Varying a minibinder against ribonuclease H

An aspartate near the end of a helix, flanked by an alanine and a tyrosine, marks the site studied here on ribonuclease H from the Terrabacteria group. Its partner is a helical minibinder of 75 residues. Every structure and binding effect described here is computed rather than measured.

Target sequence: MPEKKKYYAVKNGRKTGIFSSWLECKEQIHSYSGALYKGFATMDEAQNYMGTKLTLVPPSKVTVNELKEKHHIYVDGSYRNNRYSWGFAVFFQGQLIHTANGLGTSISAAKLHNVAGEVEASIQAVLWAEKEKLESIVIYHDYIGISEWAERRWKTNNDVTKQYAAFMADYLGWVTFRKISGHTGIEGNELADKLAKAALESS

Starting binder: MTPEERRAMEVQIREAVPRHELAALWEQLPDEALVELLALLRQGKLNVPEEARPRAERVLKKILAEREAARRARQ

Folding the sequences together gives this model.
């Protein structure tokens, strides 16, 4: 097989070093300002990138167990012609296991454009996960307000965000949030975007 | 908590569950009441919908943990 990346060197991130897992690398760079990393096929290339002869960062059992034990849900919304939509994609142990999408039905929420869709996708993901009796979930979101309203770090200025924060209050801790940048090539985020857009196209 | 108070709380819980309002119901209660509710829930002495027991326990624990974290941050 031609060059498959096996080593991920993090120069700047939460924890620096050379990782053998993309998922562990992503944990160090996701939503980290000024993150700097690169993947390589060989350990020698990764060491050259770091400028020192580092050894592999041992896989963290806690981090690996969290990834294996949690459902990772990517949410997104879309907006077109005064209508909004939502989509979410669920990953467990690296496998896509569920998708859902739909149209938004709140006239007042439509004024938030695609943010309304991301809020609705987050609510729908929580409802689905509770119905499925999941132990916990991680919501990956592009808009920072998803976590800030839920955790009550931002004031809620309208009925939509007030209702969202009130809803999420029953689920804090069981739901955790991870901010991601949109359109960065993350498979789950791209899929959630496609699902939200498909809901608008089917109407 | 008296038997009457427990029954009233059980009615409020059953109403709050489908509305996703357990946190709103409980966040104004003192720590003593929350600890008692958690103990009753764990002992099976609080009559709540079975599907809501995991959420009820998580909400009670979360409120208590947040209050403890806030006390430590001020000290």
């Amino acid at each position: 097989m031609p060059e498959k990346k096996k080593y991920y060197a993090v120069k700047n991130g939460r924890k620096t070093g050379i990782f053998s897992s993309w998922l562990e690398c992503k944990e160090q760079i996701h939503s980290y300002s000024g993150a700097l990393y690169k993947g390589f096929a060989t350990m020698d290339e990764a060491q050259n990138y770091m400028g020192t002869k580092l050894t592999l960062v041992p896989p963290s059992k806690v981090t690996v167990n969290e990834l294996k034990e949690k459902h990772h849900i990517y949410v997104d919304g879309s907006y077109r012609n005064n209508r909004y939509s939502w989509g979410f994609a669920v990953f467990f142990q690296g496998q896509l296991i569920h998708t859902a999408n739909g149209l938004g039905t709140s006239i007042s929420a439509a004024k938030l454009h695609n943010v309304a869709g991301e809020v609705e996708a987050s609510i729908q993901a929580v409802l689905w996960a509770e119905k499925e009796k999941l132990e916990s979930i991680v919501i990956y979101h592009d808009y920072i307000g998803i976590s800030e309203w839920a955790e009550r770090r931002w004031k809620t200025n309208n009925d939509v965000t007030k209702q969202y924060a009130a809803f999420m209050a029953d689920y804090l801790g069981w739901v955790t949030f991870r901010k991601i940048s949109g359109h960065t090539g993350i498979e789950g985020n791209e899929l959630a975007d496609k699902l939200a857009k498909a809901a608008l196209e089917s109407s | 908590m008296t038997p009457e108070e427990r029954r009233a709380m059980e009615v409020q819980i059953r109403e709050a569950v489908p509305r996703h309002e357990l946190a709103a119901l409980w966040e104004q209660l003192p720590d003593e009441a929350l600890v008692e509710l958690l103990a009753l829930l764990r002992q099976g002495k609080l009559n709540v919908p079975e599907e809501a027991r995991p959420r009820a326990e998580r909400v009670l624990k979360k409120i208590l943990a947040e209050r403890e974290a806030a006390r430590r941050a001020r000290q």

The aspartate is target D170, which forms hydrogen bonds with the backbone of binder E21, L22 and A23 at the start of helix 2. In the preceding loop, binder H20 rests against target F167 and hydrogen-bonds to Y171. From helix 4, binder R55 forms salt bridges with target E130 and D170, while binder R58, V59 and K62 lie against target W174, D170 and L172, respectively. Each round edits the current lead, initially this design, and is judged against it.

In round 1, the binder is altered by R55F, and its predicted grip is greatly loosened. The arginine pairs with target E130 and D170 and lies against Y171. Phenylalanine cannot form salt bridges, which probably explains why the variant has no reliable modelled position on the target. The edit is dropped.

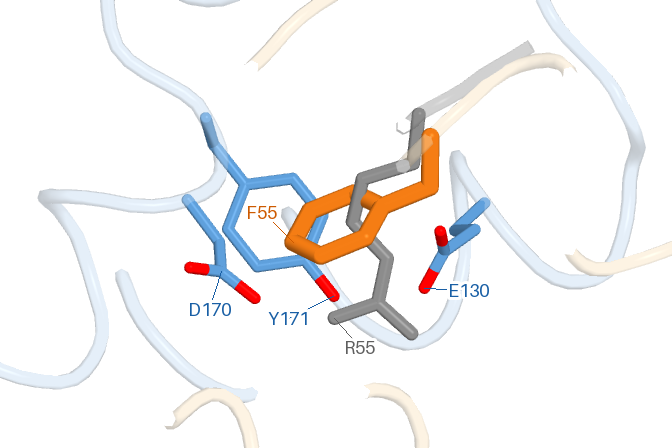
R55F overlaid on the lead's pose near target E130, D170 and Y171, with the old side chain gray, the new one orange and target residues blue. Throughout, dashed lines are the polar contacts of just the one model drawn; the text counts only contacts that most of the models share.

For round 2, consider H20S+L22H, which is predicted to worsen binding. Serine is probably too short to replace the histidine against target F167 and Y171, while binder position 22, whose backbone meets target D170, acquires a polar ring. The variant's placement is uncertain, and the two effects cannot be separated. Neither edit is kept.

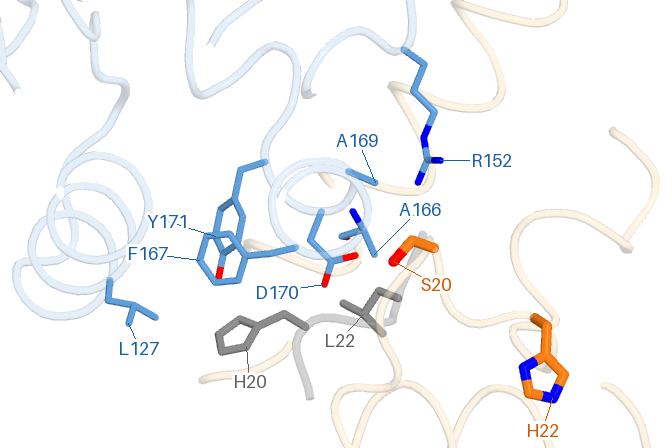
H20S+L22H overlaid on the lead's pose near target F167, D170 and Y171.

When introduced in round 3, R55E+K62Q severely impairs predicted binding and is set aside. No dependable complex emerges, but a glutamate facing target E130 and D170 would be expected to repel both. Replacing the lysine that touches target L172 may also contribute.

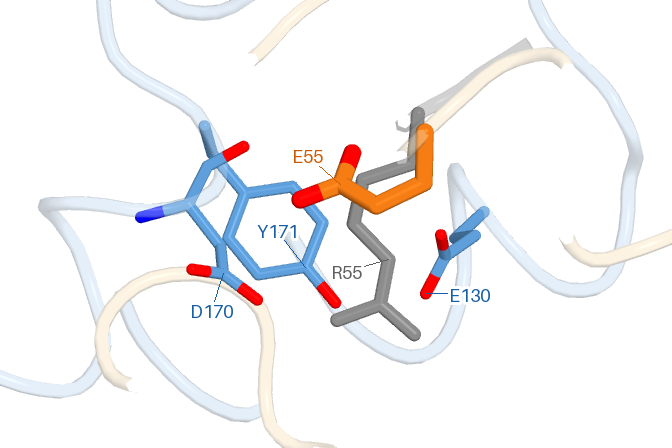
R55E overlaid on the lead's pose near target E130, D170 and Y171.

Round 4 alters the binder by H20I, leaving its modelled grip far looser and the current lead in place. Isoleucine has neither a flat ring to set against target F167 nor a nitrogen to bond with Y171, and either loss could matter.

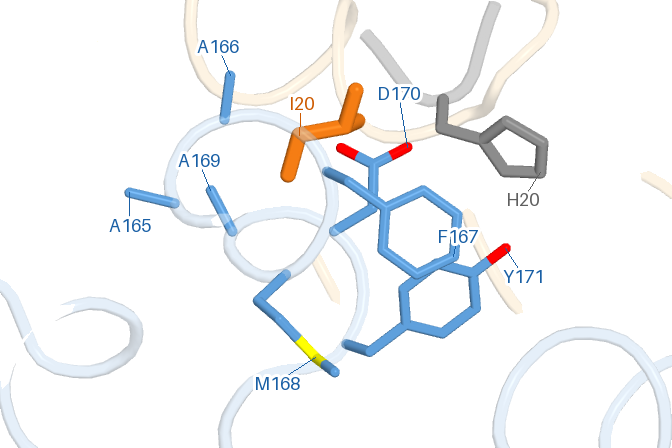
H20I overlaid on the lead's pose near target A166, F167 and Y171.

Round 5 takes E21D+R55E, which makes computed binding much worse and is discarded. Binder E21 meets target D170 through its backbone, which aspartate retains. Charge reversal at position 55 is therefore the likelier cause, although it is not tested alone.

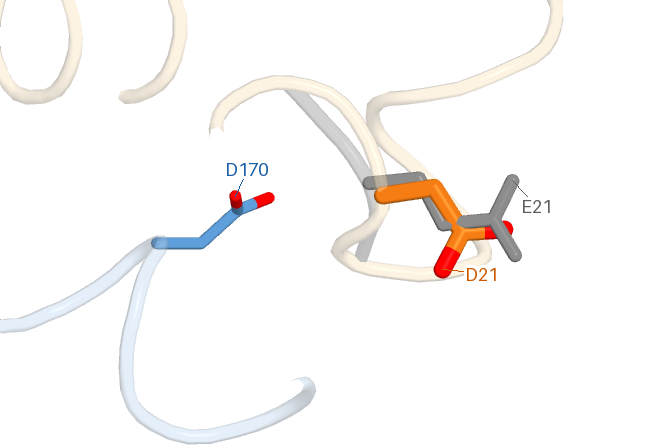
E21D overlaid on the lead's pose near target D170.

Introduced in round 6, A69R has little effect on predicted binding and is not retained. Neither side chain at this helix 4 position makes lasting contact with the target, consistent with the neutral result.

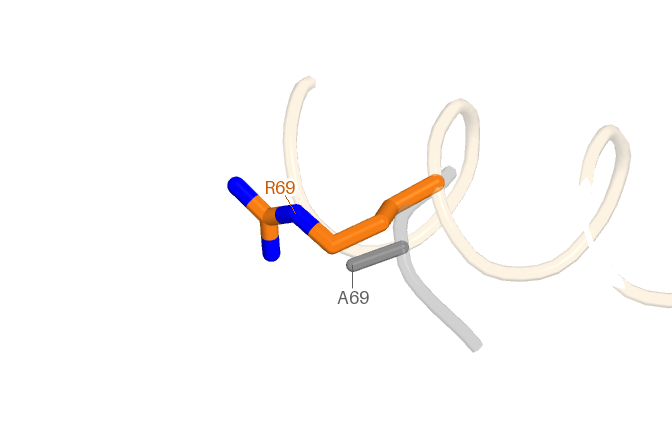
A69R, with no target residue near enough to draw.

In round 7, the binder receives H20F, and its predicted hold weakens sharply. Phenylalanine offers target F167 a ring but cannot hydrogen-bond to Y171 as histidine does. A ring alone thus seems insufficient, and H20 stays.

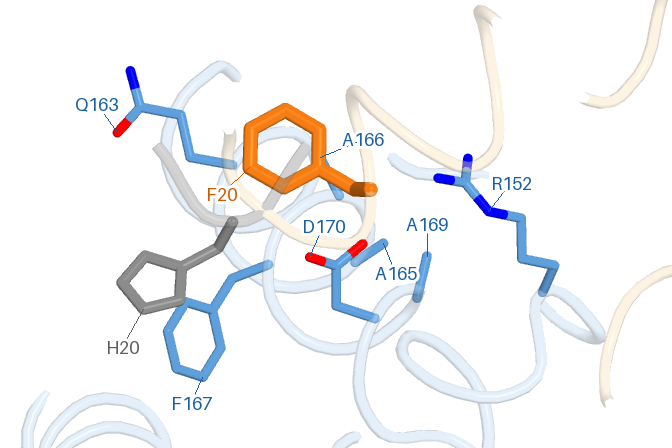
H20F overlaid on the lead's pose near target A166, F167 and D170.

For round 8, consider E21K+L22R, which is expected to worsen binding greatly and is dropped. Positive charges might seem suited to target D170, but both original residues engage it through their backbone. The new side chains may instead unsettle the start of helix 2, since positive charge is generally unfavorable in a helix's first turn.

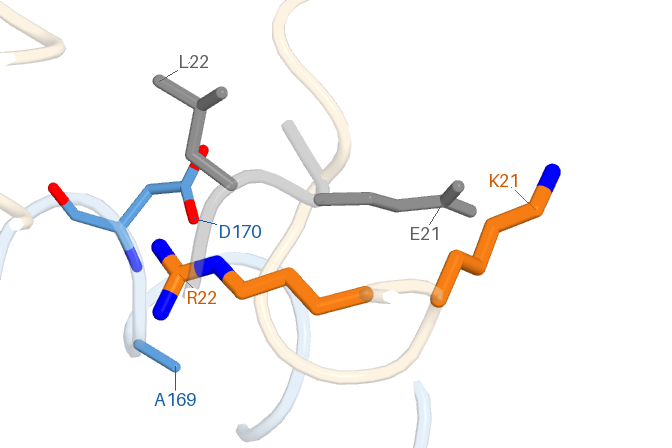
E21K+L22R overlaid on the lead's pose near target A169 and D170.

When made in round 9, R58P+V59A strongly impairs modelled binding, so the current lead stands. Proline may distort helix 4 where the arginine lies against target W174, and alanine offers target D170 less surface than valine. Either could be responsible.

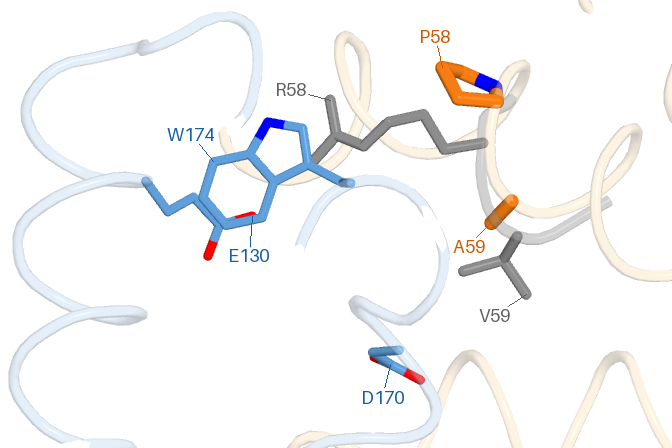
R58P+V59A overlaid on the lead's pose near target E130, D170 and W174.

Round 10 alters the binder by H20R+E21R, and its computed grip becomes far weaker. A long, flexible arginine may fit poorly where histidine meets target F167 and Y171, and the second arginine reverses a charge in the turn that holds target D170. With no trustworthy placement of the variant, these remain inferences. The pair is rejected.

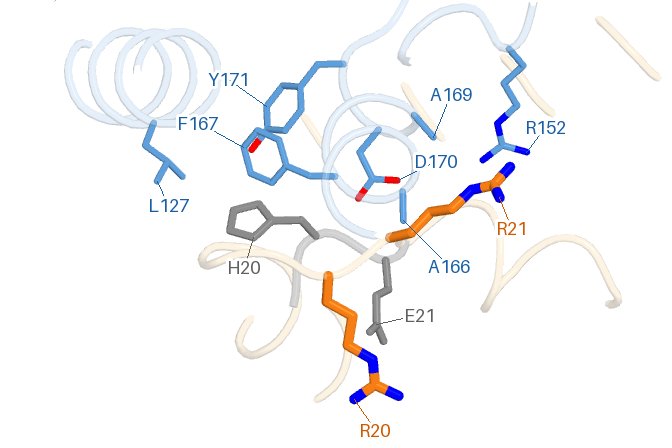
H20R+E21R near target F167, D170 and Y171.

Round 11 takes E21K+A23K, which greatly worsens predicted binding and is not kept. Binder A23 sits against target A169, and both edited positions make backbone bonds to target D170. Two lysines may destabilize this turn, though the variant yields no clear contacts to confirm it.

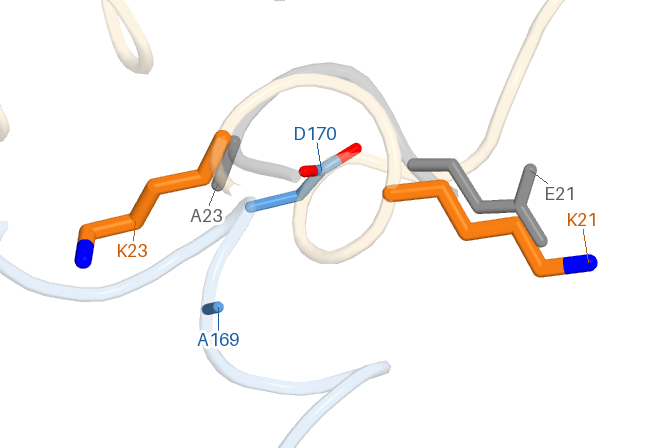
E21K+A23K overlaid on the lead's pose near target A169 and D170.

Introduced in round 12, L22V severely impairs computed binding, and the leucine stays. Its only contact is a backbone bond to target D170, so the contacts do not explain the loss. Valine, shorter and branched close to the backbone, may disturb the binder's own packing.

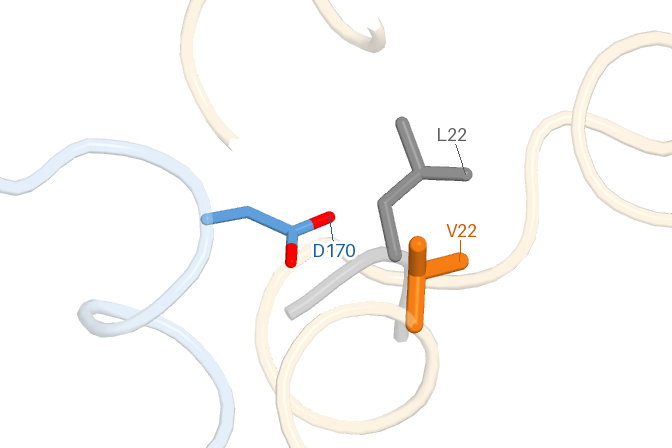
L22V overlaid on the lead's pose near target D170.

In round 13, the binder is altered by A23T, and its predicted grip is tightened. Threonine preserves alanine's packing against target A169 and its backbone bond to D170, while adding hydrogen bonds to D170 and the backbone of A169. A small hydroxyl-bearing side chain appears well matched to these oxygens. Binder K62 also gains a bond to the backbone of target A169. This variant becomes the current lead.

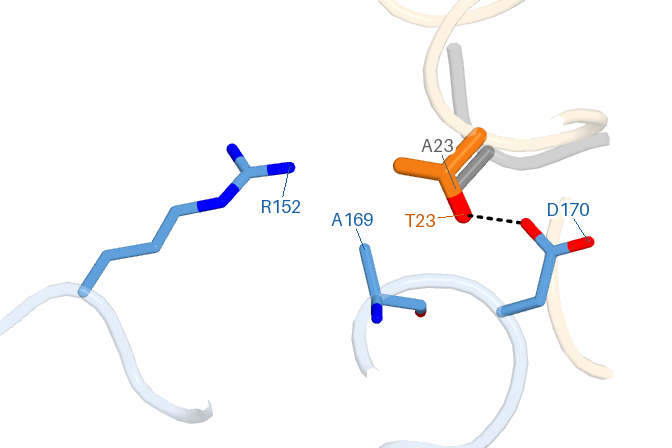
A23T near target R152, A169 and D170.

For round 14, consider T23H+R55F, which is predicted to make binding far worse and is discarded. It removes both the hydroxyl beside target A169 and D170 and the charge that pairs with E130 and D170. Round 1 suggests that R55F alone could account for the loss.

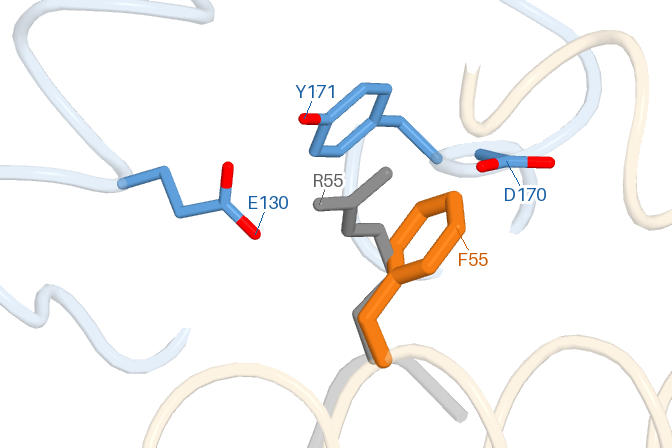
R55F overlaid on the lead's pose near target E130, D170 and Y171.

When introduced in round 15, D31T+K62Y greatly improves predicted binding. Binder position 62 gives up its bond to the backbone of target A169 and lays a tyrosine against the target loop at L172 and G173, where glycine's lack of a side chain may leave room for a ring. Binder R58 also gains a salt bridge to target E130. Position 31, in binder helix 3, has no persistent target contact before or after, so K62Y is the likelier contributor, though it is not isolated. Both edits are carried forward.

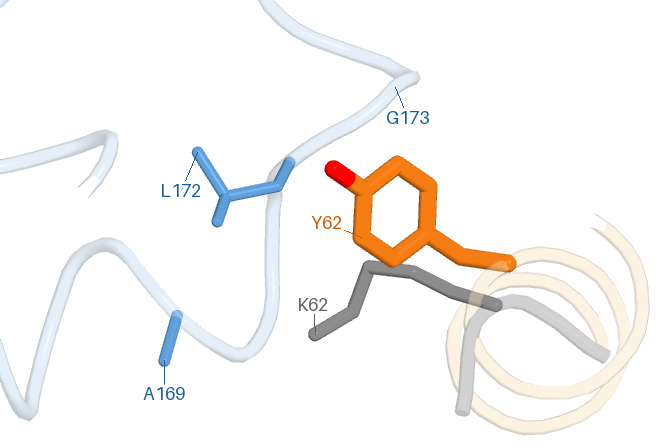
K62Y near target A169, L172 and G173.

Round 16 alters the binder by V17F+A69R, tightening its modelled grip. Neither position 17 in helix 1 nor position 69 steadily touches the target, before or after, so the contacts offer no explanation. A69R was neutral in an earlier background, which hints at an effect of F17 within the binder without establishing it. Both edits join the current lead.

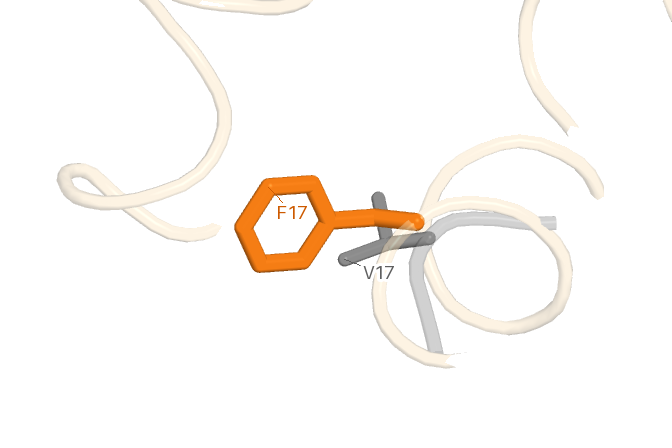
V17F, with no target residue near enough to draw.

Round 17 takes T23R+Y62W, which leaves predicted binding about the same and is not adopted. Tryptophan covers target L172 and G173 as tyrosine does. Arginine keeps the packing on target A169 and the backbone bond to D170, but loses threonine's extra hydrogen bonds and brings a like charge near target R152. Both edits may be tolerated, or one may offset the other.

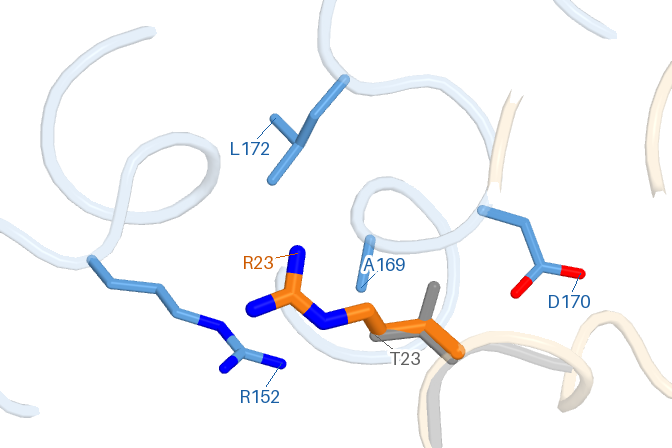
T23R near target R152, A169, D170 and L172.

The best design of the series carries V17F+A23T+D31T+K62Y+A69R and is predicted to bind far better than the start. Its confidently modelled interface also includes a salt bridge from binder E27 to target R152 and a hydrogen bond from binder R55 to target Y171.

Final binder: MTPEERRAMEVQIREAFPRHELTALWEQLPTEALVELLALLRQGKLNVPEEARPRAERVLKYILAERERARRARQ

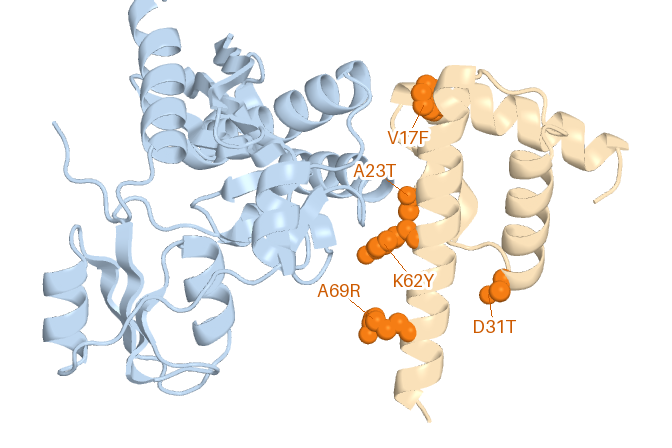
The final complex, with the target pale blue, the binder pale orange and side chains that differ from the start as orange spheres.

The predictions favor a binder that surrounds target D170, using the backbone of positions 21 to 23 and an arginine at 55 that also reaches target E130. They favor histidine at 20 for target F167 and Y171, leucine at 22, and threonine at 23 for added hydrogen bonds. An aromatic residue at 62 appears to suit target L172 and G173, though it is seen only in paired edits, while binder R58 and V59 supply packing against target W174 and D170. The changes to avoid, by these predictions, are an acidic or nonpolar residue at 55, replacement of H20, and even a conservative valine at 22. Paired edits also caution against positive charge at 21 and 22, and against proline at 58 together with a smaller side chain at 59.